Client: The target is a restriction endonuclease from Actinopolyspora: MATFSFDSFAAWALPLRSNTTRGLAAEYLVAHAVGGDLSQPRDEWGNHDTVTADGITVEVKSGAYLQAWTQSAPSTIVYTGLRGKWLGEQGIYLDGPREYRSQAYVFAAHTTTDPDRYDALDPGQWEFRVLGRSRLVALNQDSISLTRLQQLHPEPIAYRDLSAAVRDVSFA

The starting minibinder is: SREELEKELEKLLARYGRSTKIFKINMAKVEENAEDEDAEDTRQDIIRKYQKFLVVFPLRLFGLLQALNQ

Consultant: All structures and binding effects discussed here are computed predictions, not measurements.

Client: For the first round, briefly: F23S/V56L and binding?

Consultant: The pair is predicted to impair it severely. In the starting binder, Phe23 rests against the target's Trp45 and Val56 against its Leu24. The variant has no reliable placement on the target. Serine may give up aromatic packing, or leucine may crowd its neighbours, but neither swap is isolated. The starting design remains the reference.

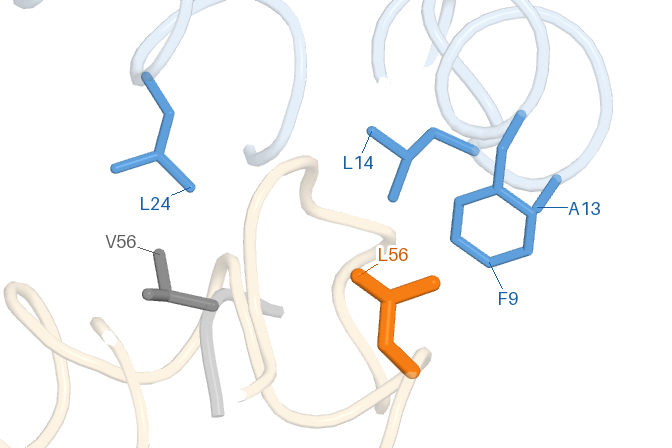
V56L, with the variant laid onto the earlier pose, shows the old side chain in gray, the new in orange, and target Phe9, Ala13, Leu14 and Leu24 in blue. These views use one predicted model apiece and draw its polar contacts as dashes; some don't hold up in repeat predictions, and the text doesn't count them.

Client: I'm curious whether D45E/K49R leaves the target bound more firmly than the reference does.

Consultant: Yes, more firmly in the prediction. On the binder's second helix, Asp45 pairs with target Arg98, whereas the longer Glu45 pairs with Arg101 and hydrogen-bonds to Tyr93. Binder Asp41 takes over the salt bridge to Arg98.

Like the lysine, binder Arg49 lies against target Trp45 and bonds to the Gly46 backbone. It leaves target Leu87 but adds hydrogen bonds to Tyr93 and the Glu44 backbone. This richer polar network may explain the gain, though neither swap can be credited alone. Both enter the reference.

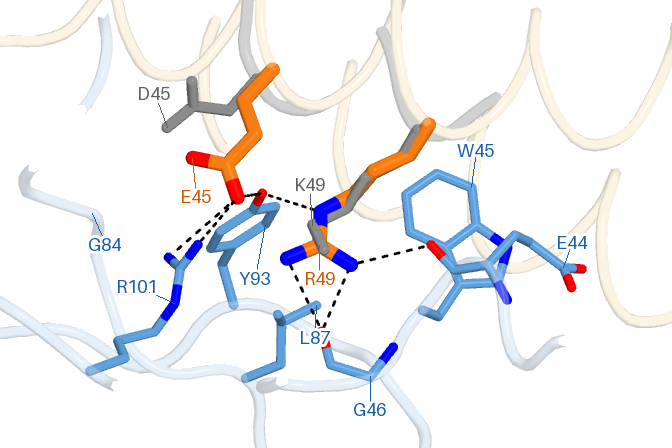
D45E/K49R is shown with target residues including Glu44, Trp45, Gly46, Tyr93 and Arg101.

Client: What happens to binding when the binder carries R18T/F23Y?

Consultant: It is predicted to deteriorate sharply, so the reference stands. On the binder's first helix, Arg18 only grazes target Gln90, while Phe23 meets Trp45. The variant yields no dependable bound structure. Since this round also replaces Phe23, I suspect that site tolerates even an added hydroxyl poorly, but R18T could contribute.

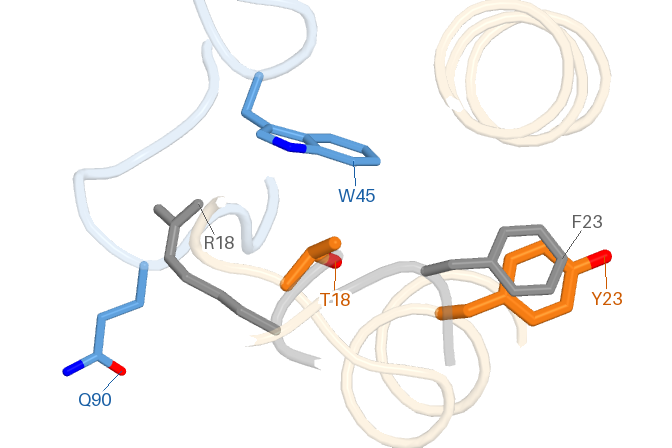
R18T/F23Y is shown with target Trp45 and Gln90.

Client: Would S19R make the binder better?

Consultant: Probably not; predicted binding looks worse. Binder Ser19, on the first helix, hydrogen-bonds to target Glu44 and Trp45. Arginine forms salt bridges with target Asp43 and Glu44 and still contacts Trp45, but binder Ile22 loses touch with target Ile92. The bulk may disturb the fit more than the charge helps. Serine stays.

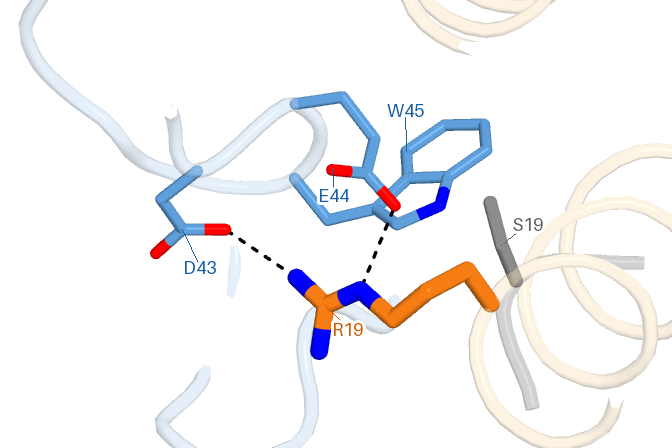
S19R is shown with target Asp43, Glu44 and Trp45.

Client: Briefly: F62W and binding?

Consultant: Essentially no predicted effect. Phe62, late in the binder's second helix, has no persistent partner in this reference's model. Tryptophan reaches target Phe6, but that added aromatic contact apparently buys little, and the swap is not kept.

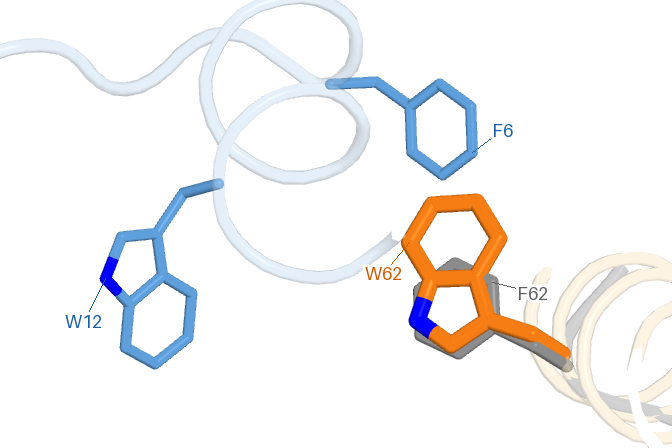
F62W is shown with target Phe6 and Trp12.

Client: Does S1G leave the target bound more firmly than the reference does?

Consultant: Yes, more firmly, as computed. Neither serine nor glycine at the binder's N-terminus makes lasting contact with the target, so the contacts don't explain the gain. Gly1 joins Glu45 and Arg49 in the reference.

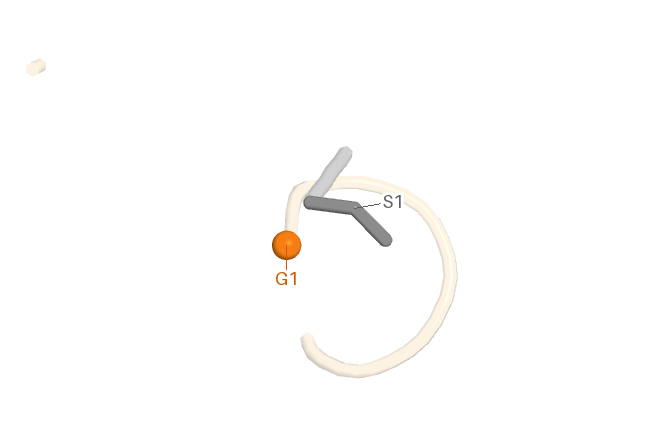
S1G is shown with the old binder laid onto the new pose and no target residue close enough to draw.

Client: What happens to binding with I46T?

Consultant: It is expected to stay level. Ile46, on the binder's second helix, sits against target Trp45 and Tyr93. Threonine keeps the former contact and hydrogen-bonds to the latter, while binder Thr42 gains contact with target Lys85. However, binder Lys29 and Asp38 lose their salt bridges to target Asp95 and Lys85, and binder Glu45 loses its bond to Tyr93. Gains and losses may cancel, and isoleucine stays.

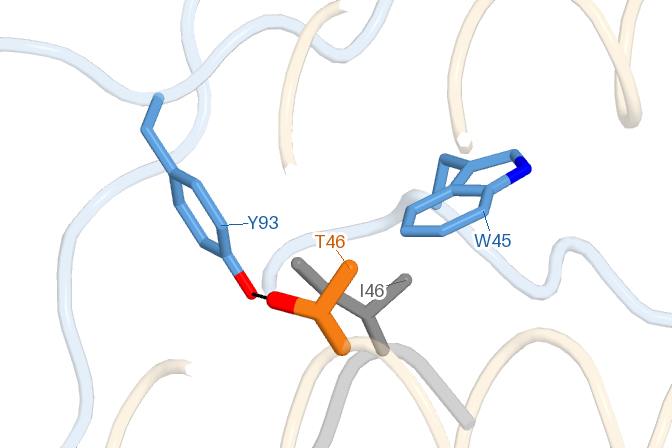
I46T is shown with target Trp45 and Tyr93.

Client: Would E35G make the binder better?

Consultant: Probably not; modelled binding looks unchanged. Position 35 lies in the loop between the binder's helices, where neither residue holds on to the target. Losing the charge and adding flexibility seems tolerated, but the reference keeps glutamate.

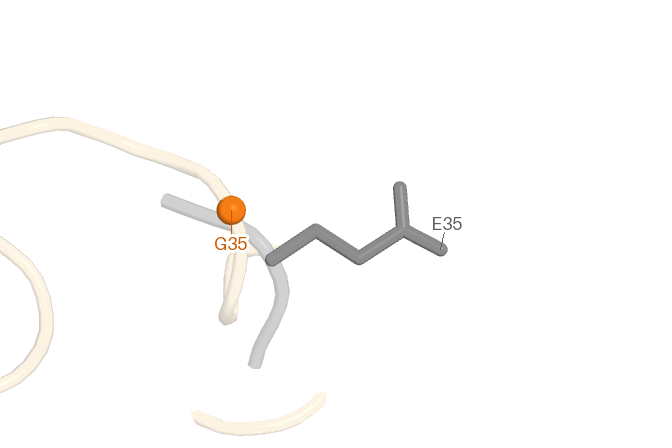
E35G is shown with no target residue near enough to draw.

Client: Briefly: E37D and binding?

Consultant: It impairs predicted binding. This binder loop position has no stable target contact before or after, so the interface offers no explanation. The shorter aspartate might alter the loop's preferred shape, but that is conjecture. Glu37 stays.

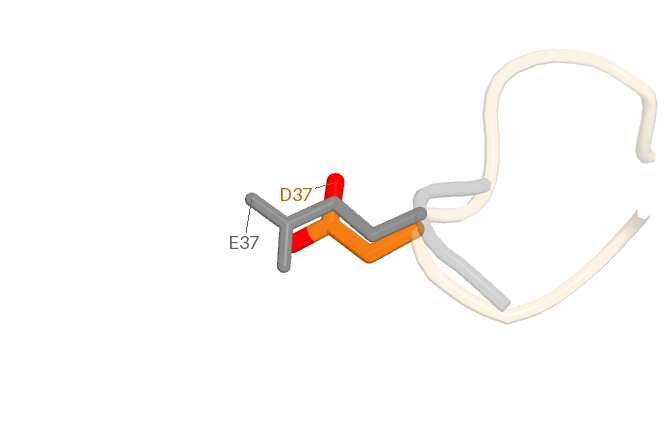
E37D is shown with no target residue in drawing range.

Client: I'm curious whether I25L holds the target more firmly than the reference does.

Consultant: No, less firmly by prediction. Both side chains meet target Ile92 from the binder's first helix. Elsewhere, binder Asp38 gains a salt bridge to target Arg98, while binder Val55 loses target Leu14. Leucine is similarly hydrophobic but branches differently, so shape may matter here. The swap is dropped.

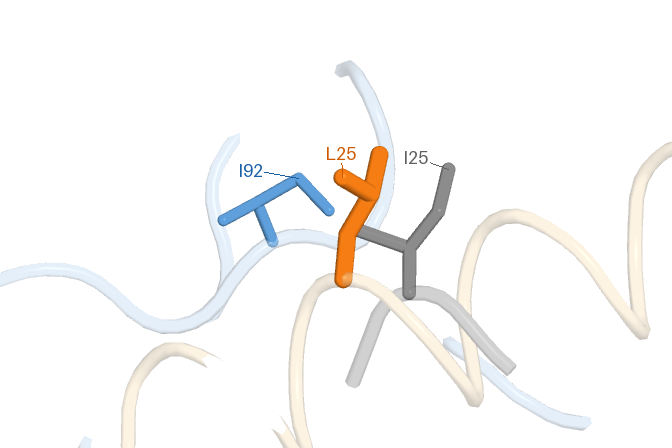
I25L is shown with target Ile92.

Client: What happens to binding when the binder carries S19Y?

Consultant: The prediction is a large deterioration. Tyrosine lies against target Glu44 and Trp45 without the hydrogen bonds that binder Ser19 makes to them. Together with S19R, this suggests a site suited to a small side chain whose hydroxyl sits close to the backbone. The reference keeps serine.

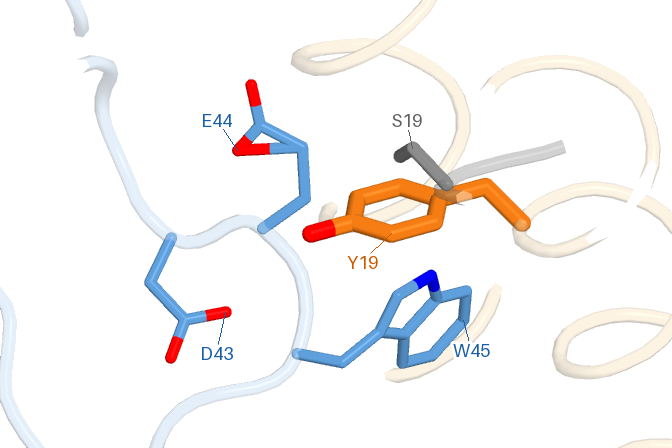
S19Y is shown with target Asp43, Glu44 and Trp45.

Client: Would I25W make the binder better?

Consultant: Probably not; computed binding looks worse. Tryptophan still touches target Ile92 but finds no new partner, and binder Val55 again loses target Leu14. Since equally sized leucine also falls short, isoleucine's particular shape is a likelier explanation than bulk alone. Ile25 stays.

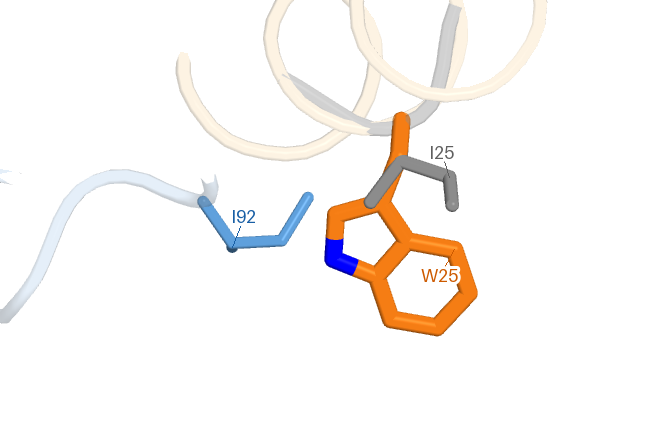
I25W is shown with target Ile92.

Client: Briefly: E37D/T42V and binding?

Consultant: No appreciable effect is predicted. Binder Asp37 has no regular target partner. On the second helix, replacing Thr42 with nonpolar valine shifts its contact from target Tyr93 to Lys85. Binder Ser19 gains a backbone hydrogen bond with target Trp45, while binder Asp38 loses its salt bridge to Lys85 and binder Val55 parts from Leu14. Because E37D alone fares worse, T42V may compensate for it. Neither is carried forward.

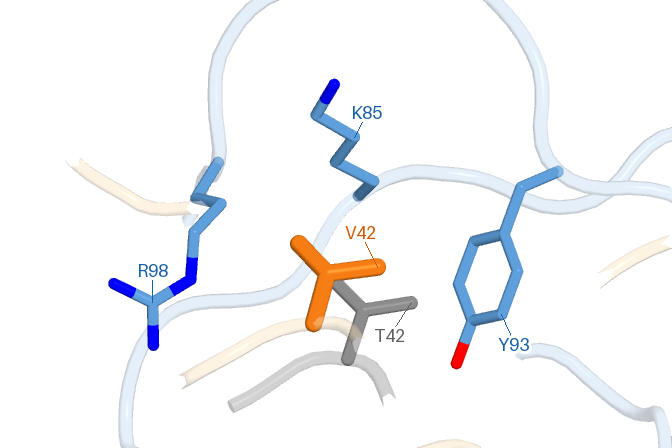
T42V is shown with target Lys85, Tyr93 and Arg98.

Client: Does E31K leave the target bound more firmly than the reference does?

Consultant: No, about as firmly, according to the prediction. Position 31 on the binder's first helix has no sustained target contact with either charge, which plausibly explains why the reversal matters so little. The reference is unchanged.

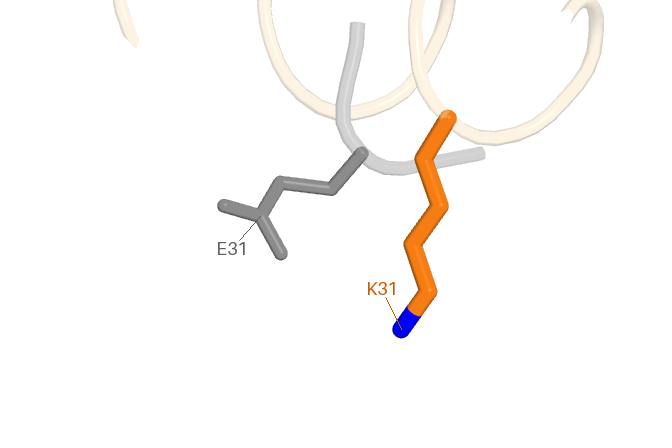
E31K is shown with no target residue close enough to include.

Client: What happens to binding with I25L/E45L?

Consultant: It is predicted to deteriorate. Binder Leu25 still meets target Ile92, but Leu45 cannot make glutamate's hydrogen bond to target Tyr93 or its salt bridge to Arg101. Binder Val30 and Asn33 pick up contacts with Tyr93, while binder Asn26 stops packing against it, and binder Asp38 and Asp41 stop packing against target Arg98. Losing the polar links may hurt, but I25L already fares worse alone, so E45L's share is unclear. Neither is kept.

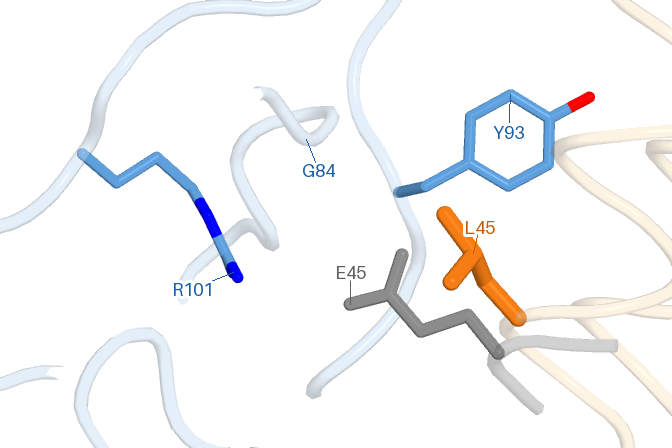
E45L is shown with target Gly84, Tyr93 and Arg101.

Client: Which design comes out best overall?

Consultant: The one carrying S1G/D45E/K49R. It is predicted to bind better than the start, with a confidently modelled interface: GREELEKELEKLLARYGRSTKIFKINMAKVEENAEDEDAEDTRQEIIRRYQKFLVVFPLRLFGLLQALNQ

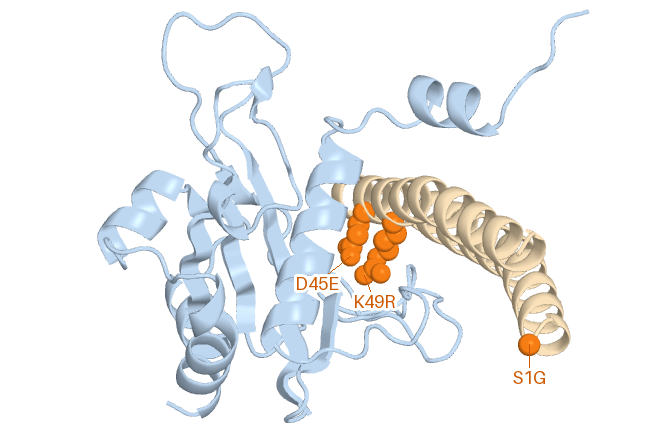
The whole final complex shows the target in pale blue and the binder in pale orange, with side chains that differ from the start as orange spheres.

Client: What does this target want from a binder?

Consultant: The predictions favor hydrophobic and aromatic cover around target Trp45, supplied by binder Ile22, Phe23, Ile46 and Tyr50. Nearby, binder Ile25 suits target Ile92 better than leucine or tryptophan does. Binder Val55 and Val56 provide compact nonpolar surfaces for target Leu24.

Around that packing, they favor polar groups with suitable reach: a small serine at binder position 19 for target Glu44 and Trp45, and the binder's Glu45 and Arg49 together, engaging target Arg101, Tyr93 and the backbone flanking Trp45. The model also pairs binder Arg15, Lys29, Asp38, Asp41 and Lys52 with target Glu44, Asp95, Lys85, Arg98 and Glu27, respectively, and bonds binder Asn26 to the target backbone, though no round tests these positions.

The predictions argue against bulky residues at binder position 19 and against E37D alone. They also suggest caution in replacing binder Phe23, Val56 or Glu45, although that evidence comes from paired swaps. Gly1 is favored without an evident structural reason. Extra contacts need not improve predicted binding, so each swap is best judged along with what it disturbs elsewhere.